Q: What surface of the target does this nanobody cover?

A: It covers a helical face of Chlamydomonas prefoldin subunit 1, formed by stretches near the two ends of the chain. Hydrophobic side chains lie there among charged and polar ones.

Q: Here are the sequences, each numbered sequentially, with no antibody numbering scheme.

Target: MASEQEEREKAFLELQDRAQTNVDLLRRVLQSERAATVTKQRMELVMAELKAVPDSAPIYQQIGRAYFLEPKAAVLKDGEETIKAATTEAEVCKKKMETLEKKLAETKKEMQELAKAS

Starting nanobody: EVQLVESGGGLVQPGGSLRLSCAASGFTFSNYIMAWFRQAPGKEREGVSGIFTALSVPYYADSVKGRFTISSDNAKNTVYLQMNSLRPEDTAVYYCARVRRLRILRLSDDDADYWGKGTLVTVSS

Structure prediction before any mutation:
Amino acid sequence: MASEQEEREKAFLELQDRAQTNVDLLRRVLQSERAATVTKQRMELVMAELKAVPDSAPIYQQIGRAYFLEPKAAVLKDGEETIKAATTEAEVCKKKMETLEKKLAETKKEMQELAKAS
Amino acid sequence: EVQLVESGGGLVQPGGSLRLSCAASGFTFSNYIMAWFRQAPGKEREGVSGIFTALSVPYYADSVKGRFTISSDNAKNTVYLQMNSLRPEDTAVYYCARVRRLRILRLSDDDADYWGKGTLVTVSS
């Protein structure tokens, strides 16, 4: 009786903590997905601009706080690799979000059952 | 800065309905349980209802089960309390509160860290 109520309270608090953790993680994964999408879109625009630049024109690429002279072909290759990596990261984040949403739906169901039994 | 602003209180006849709103700002709404408490004249403040906003999991005190419905609109950072079949004993100042952790089966003042100013509900002929 009293220990049964204490066990239900403990279970509910554990589900609540798990839910809060997964909600925080879902938010962070969403932010990462958005950052990857922005990186992809920004680099796509940069790549479109670079394709219009003559091959003989000097191209300086910012690395950290410095600018380095780079061949156009190397800059385009680096840009394509960046787009591919950002696309992959966005897809990984989307799959993580789907998994977390499923876990949260399951936790919701369990919390609802415990709250009703009062 | 955390702010909780209640509205929707008023005078209503027994058997009537009211809908209270609590607009929240200054924090990540989905990380918390939002709750309604009430204090009748000469009585201690008591928990009425709460909701875990991220999952829309509600809690109700026994005295209001079946008559009151709590809900949230997470896009608006707002919690609602639909009060139906009102009785004179529901007369109280109703407070919105933010709760970090909900102890199962009972809302306690000790669970709340921020409070609204309250809105008066009077149920009388």

How do they meet?

A: In the binder's CDR1 loop, S30 and N31 hydrogen-bond to the target around Q20, D24 and R27. In CDR2, F52, A54, L55 and V57 cover a patch that includes target A19, V23, L104, K108 and M111. In CDR3, L102, I104 and L105 lie along the region around target R8, E9 and F12. These structures and all the outcomes are computed predictions, with no experimental confirmation.

Q: Which direction does affinity for the target move with L55W, in CDR2?

A: Sharply downward, by prediction. The binder's L55 rests against target L104 and K108, and its backbone hydrogen-bonds to K108. With tryptophan, the nanobody cannot be placed reliably, which suggests that the double ring is too bulky for a spot that fits leucine.

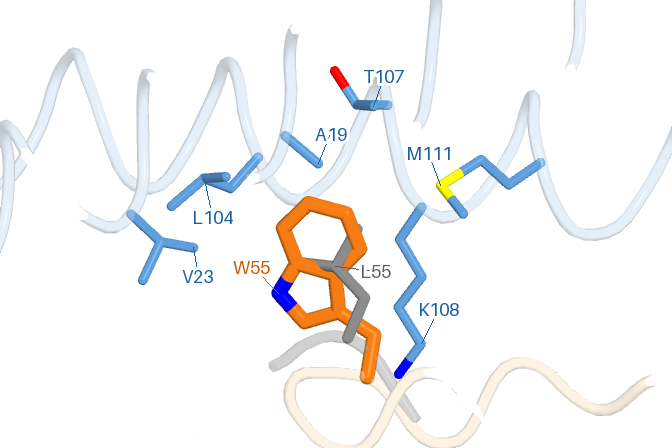
L55W, with the old side chain in gray, the new one in orange, and target residues including L104, K108 and M111 in blue. Only one of the repeated predictions is pictured each time, with dashes for its possible hydrogen bonds; the text follows the consensus of the predictions, so the two can differ.

Q: Is binding better after D109A, in CDR3, or not?

A: Not better; it is predicted to be about the same. Neither aspartate nor alanine keeps a steady contact with the target, so this charge seems to contribute little. The starting design stays in place.

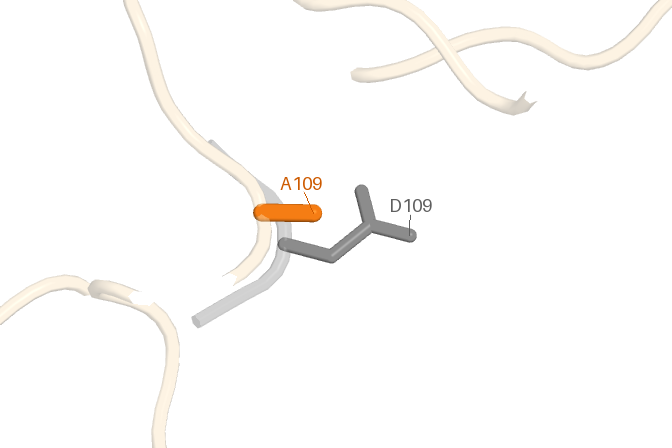
D109A, with no target residue near enough to be drawn.

Q: Is the L55Y variant worth pursuing for binding?

A: No, it is expected to bind far worse. The leucine's fit against target L104 and K108 gives way to an uncertain placement of the whole binder. Tyrosine and tryptophan both fail here, so the site probably prefers a smaller aliphatic side chain to a broad, rigid ring.

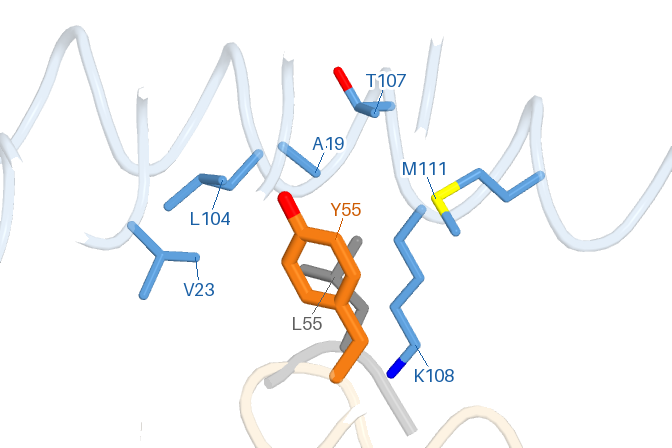
L55Y beside target V23, L104, K108 and M111.

Q: In which direction does F52H, in CDR2, push binding?

A: Downward, in the prediction. The binder's F52 spans both helical stretches, touching target A19, Q20 and M111. Histidine keeps a ring but is smaller and more polar, likely a poor match for this largely nonpolar spot, and no dependable arrangement of the complex emerges.

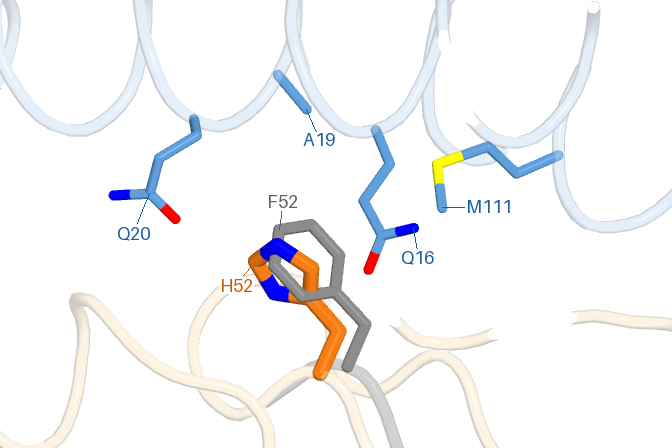
F52H among target Q16, A19, Q20 and M111.

Q: Which way does affinity move with I104F, in CDR3?

A: Predicted affinity falls. The binder's I104 nestles among target R8, E9, F12 and L114, whereas phenylalanine reaches only E9. The hydrogen bond from binder N31 to target D24 also disappears. The ring may fit poorly enough to shift the nanobody.

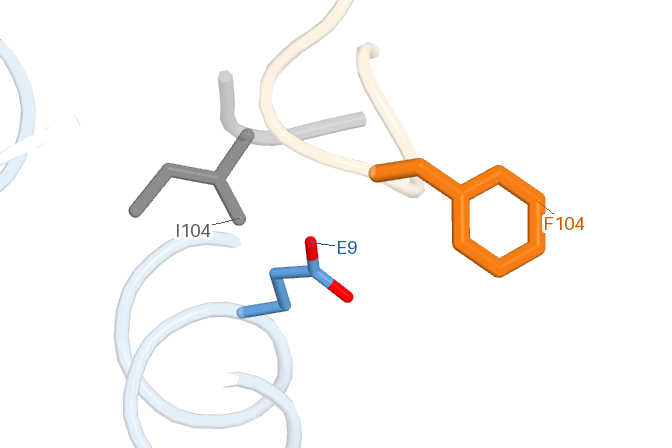
I104F near target E9, with the old binder laid onto the new pose.

Q: Does V57D, in CDR2, make binding better, or not?

A: No, modelled binding is much worse. The binder's V57 lies against target K108, M111 and Q112, and the aspartate variant has no well-defined position on the target. Although a lysine is nearby, pairing with it probably cannot repay the cost of burying a charge beside methionine.

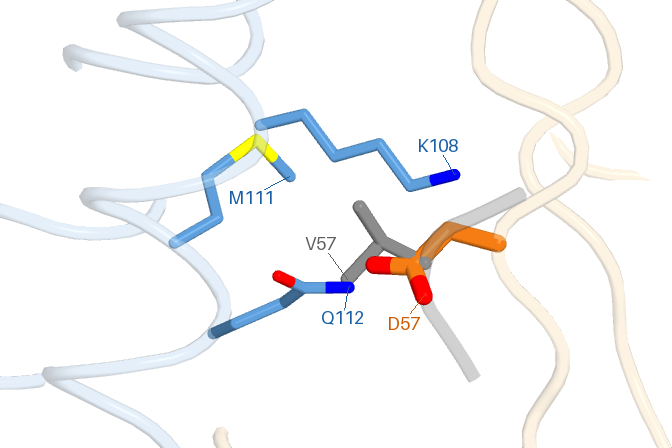
V57D with target K108, M111 and Q112.

Q: Is A54R, in the same loop, worth pursuing?

A: No, its computed binding is far weaker. The binder's A54 sets its methyl group against target V23. With arginine, how the partners meet becomes uncertain, plausibly because a long, charged side chain has little room there. The starting sequence is still the best design so far.

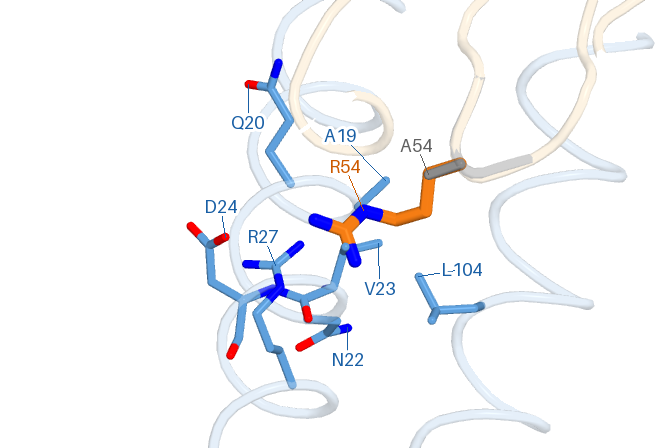
A54R laid onto the earlier design's pose, near target residues including V23, D24 and R27.

Q: In which direction does S30G, in CDR1, push binding?

A: Upward, by prediction. The binder's S30 hydrogen-bonds to target R27, and glycine gives that up. However, binder N31 now presses against target Q20 and hydrogen-bonds to its backbone, while the backbone of binder I104 gains a hydrogen bond to target E9. Glycine's flexibility may let the nanobody settle more closely. S30G is carried forward in the best design so far.

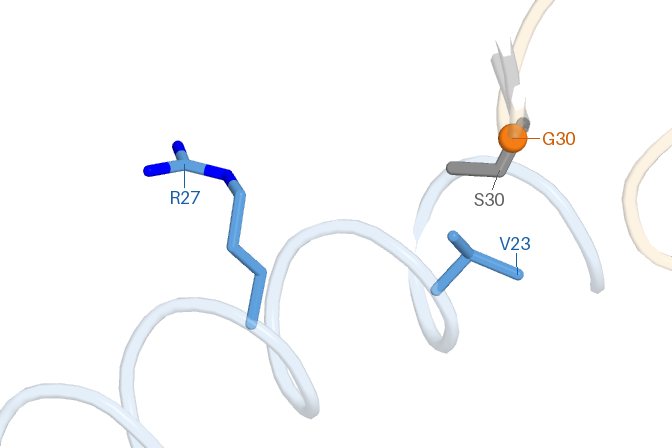
S30G beside target V23 and R27.

Q: Where does affinity go with L102H, in CDR3?

A: Steeply down, as modelled. The binder's L102 leans on target F12 and makes a backbone hydrogen bond to target Q16. The histidine variant cannot be positioned with confidence. Since histidine has the same backbone groups, losing leucine's hydrophobic fit against F12 is the likelier cause.

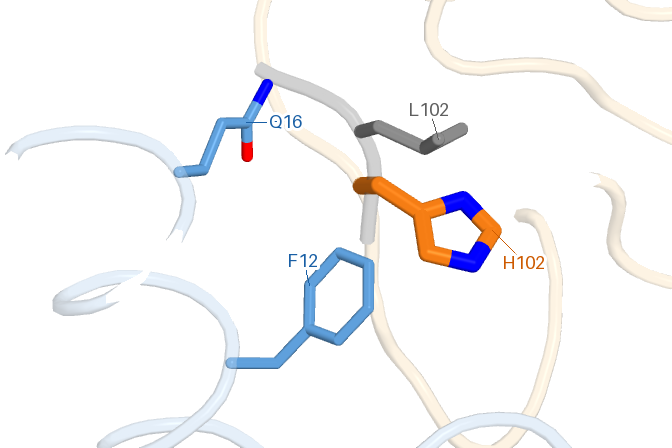
L102H with target F12 and Q16.

Q: Is binding better after F52L, or not?

A: It is predicted to be far worse. Phenylalanine's contacts with target A19, Q20 and M111 give way to a complex with no trustworthy arrangement. Leucine keeps the hydrophobicity and histidine keeps a ring, yet both lose, so this position appears to need a large, flat, nonpolar side chain.

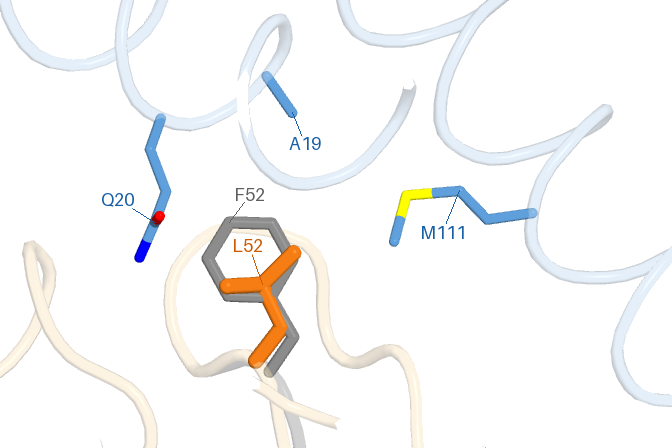
F52L among target A19, Q20 and M111.

Q: Is R106G, in CDR3, worth pursuing for binding?

A: Yes, it is predicted to bind better. Neither arginine nor glycine holds a lasting contact with the target, so contacts do not explain the gain. Glycine might help the neighbouring loop residues take up a favorable shape, but that is conjecture. The best design so far becomes S30G/R106G.

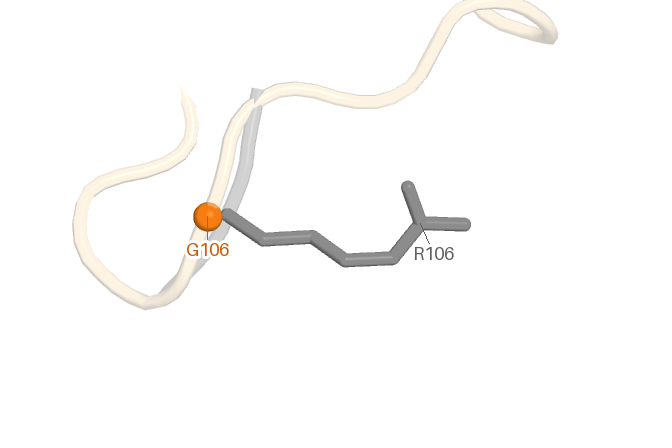
R106G, with no target residue close enough to show.

Q: On that background, in which direction does D109A push binding?

A: Nowhere; predicted binding stays about level. As before, binder position 109 has no consistent contact with the target as either residue, and the mutation is not kept.

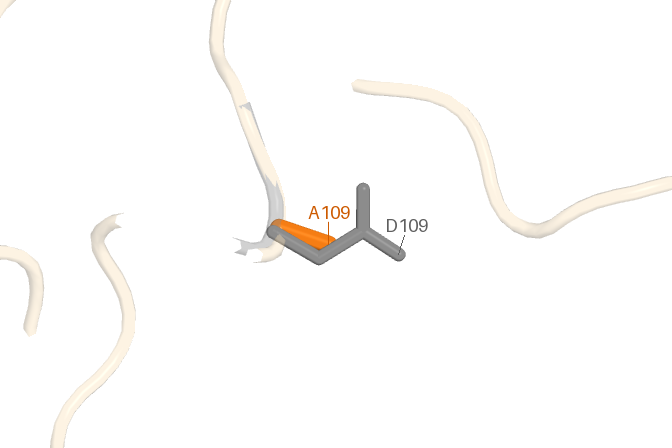
D109A, with no target residue within drawing distance.

Q: Which direction does affinity move with L105H, in CDR3?

A: Far downward, in the prediction. In the best design so far, L105 lies against target Q5 and E9 and hydrogen-bonds to E9 through its backbone. Histidine only grazes E9. Binder I104 gains contact with target L114, but binder V57 loses contact with target F12. Leucine probably suits the methylene groups of Q5 and E9, since even polar residues offer some nonpolar surface.

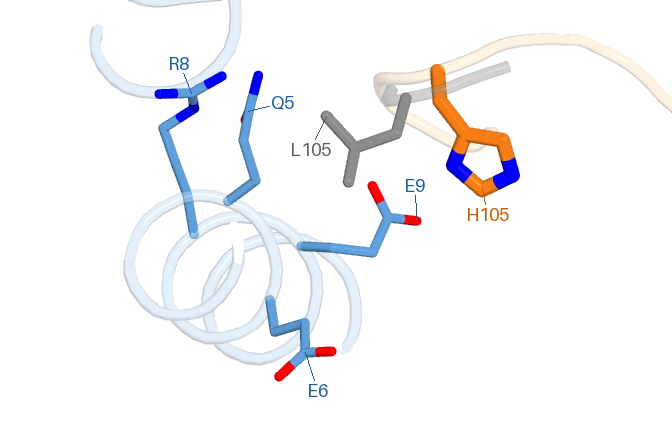
L105H alongside target Q5, E6, R8 and E9.

Q: Does binding improve with F29V, in CDR1, or not?

A: No, computed binding is essentially unchanged. Neither side chain steadily touches the target. Nearby, binder N31 loses its packing against target Q20 and V23 and its hydrogen bond to the Q20 backbone, while gaining packing and a hydrogen bond with target R27. These changes may roughly cancel, and F29 stays.

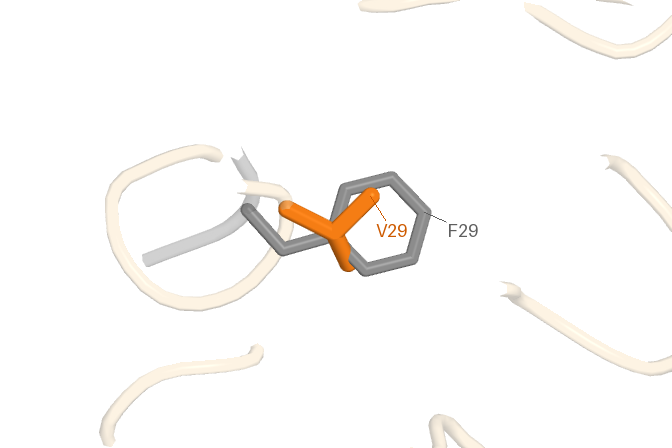
F29V, with no target residue near enough to appear.

Q: Is the S56D variant, in CDR2, worth pursuing?

A: Not for binding, which is expected to stay about the same. The binder's S56 has no stable partner on the target, and aspartate merely brushes target K108. Such a glancing encounter between opposite charges probably adds little in water, and serine is retained.

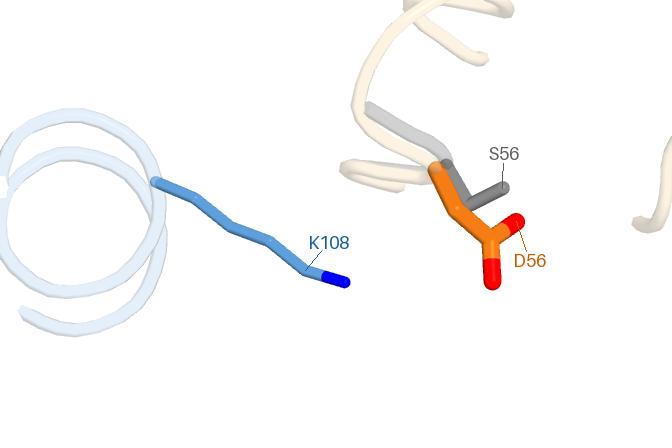
S56D near target K108.

Q: In which direction does A54I push binding?

A: Downward, as predicted. Isoleucine touches target V23 just as alanine does, so the contacts alone do not explain the loss. Together with A54R, the result suggests that space is tight here, even for a hydrophobic side chain.

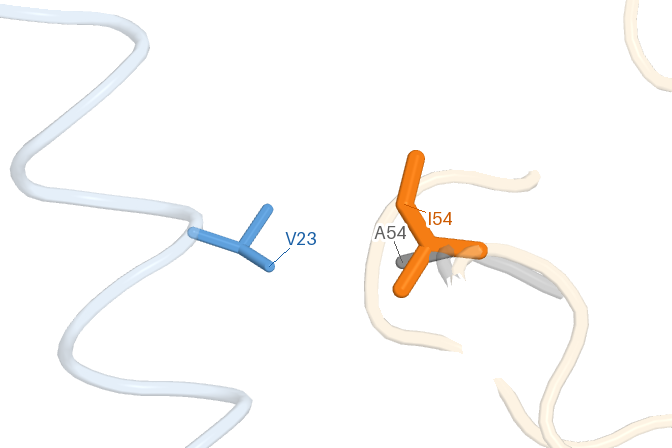
A54I beside target V23.

Q: Which way does affinity move with I104M?

A: Modelled affinity drops. In the best design so far, I104 touches target R8, E9, F12 and A115. Methionine keeps R8, F12 and the backbone hydrogen bond to E9, and reaches target L114, but no longer packs against E9 or A115. With phenylalanine also worse, isoleucine's compact, branched shape seems to matter.

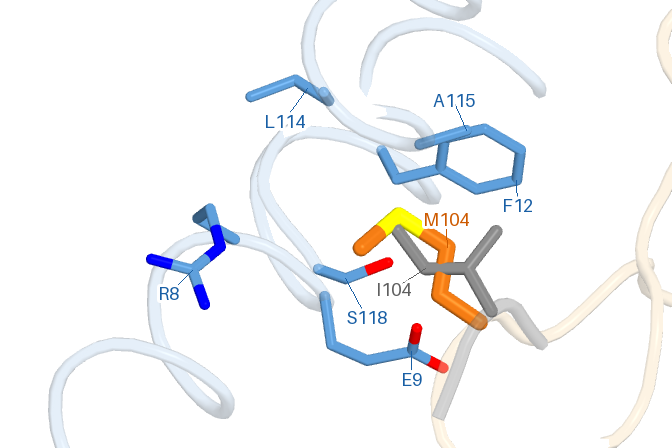
I104M among target R8, E9, F12, L114, A115 and S118.

Q: Which design is best overall?

A: S30G/R106G, which is predicted to bind far better than the starting nanobody, with moderate confidence in the modelled interface.

Its sequence is: EVQLVESGGGLVQPGGSLRLSCAASGFTFGNYIMAWFRQAPGKEREGVSGIFTALSVPYYADSVKGRFTISSDNAKNTVYLQMNSLRPEDTAVYYCARVRRLRILGLSDDDADYWGKGTLVTVSS

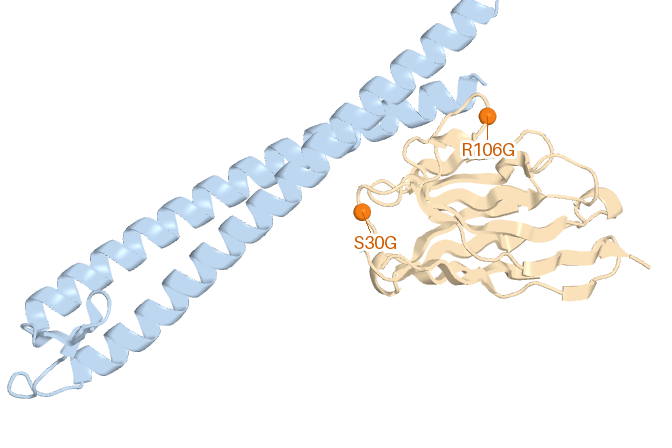
The whole final complex, with the target in pale blue, the binder in pale orange and the S30G/R106G positions as orange spheres.

Q: What does this target want from a binder?

A: The predictions favor closely fitted hydrophobic side chains in CDR2 and CDR3. In CDR2, that means phenylalanine at 52 against target A19, Q20 and M111, a small alanine at 54 against target V23, leucine at 55 against target L104 and K108, and valine at 57 against target F12 and M111. In CDR3, they favor the branched L102, I104 and L105 along target Q5, R8, E9 and F12.

Polar contacts accompany that packing. Binder N31 hydrogen-bonds to target Q20 and D24, the CDR3 backbone bonds to target E9 and Q16, and binder R103 forms a salt bridge with E9, although no mutation tests N31 or R103 directly. Glycine is favored at binder positions 30 and 106, next to contacting residues, perhaps because it lets the loops adjust. The mutations tried at 29, 56 and 109 make little difference.

In the binder, the predictions disfavor extra bulk at 54, large aromatic rings at 55, a negative charge at 57, and histidine at 52, 102 or 105. Even hydrophobic replacements lose at 52 and 104, so shape appears to count along with chemistry.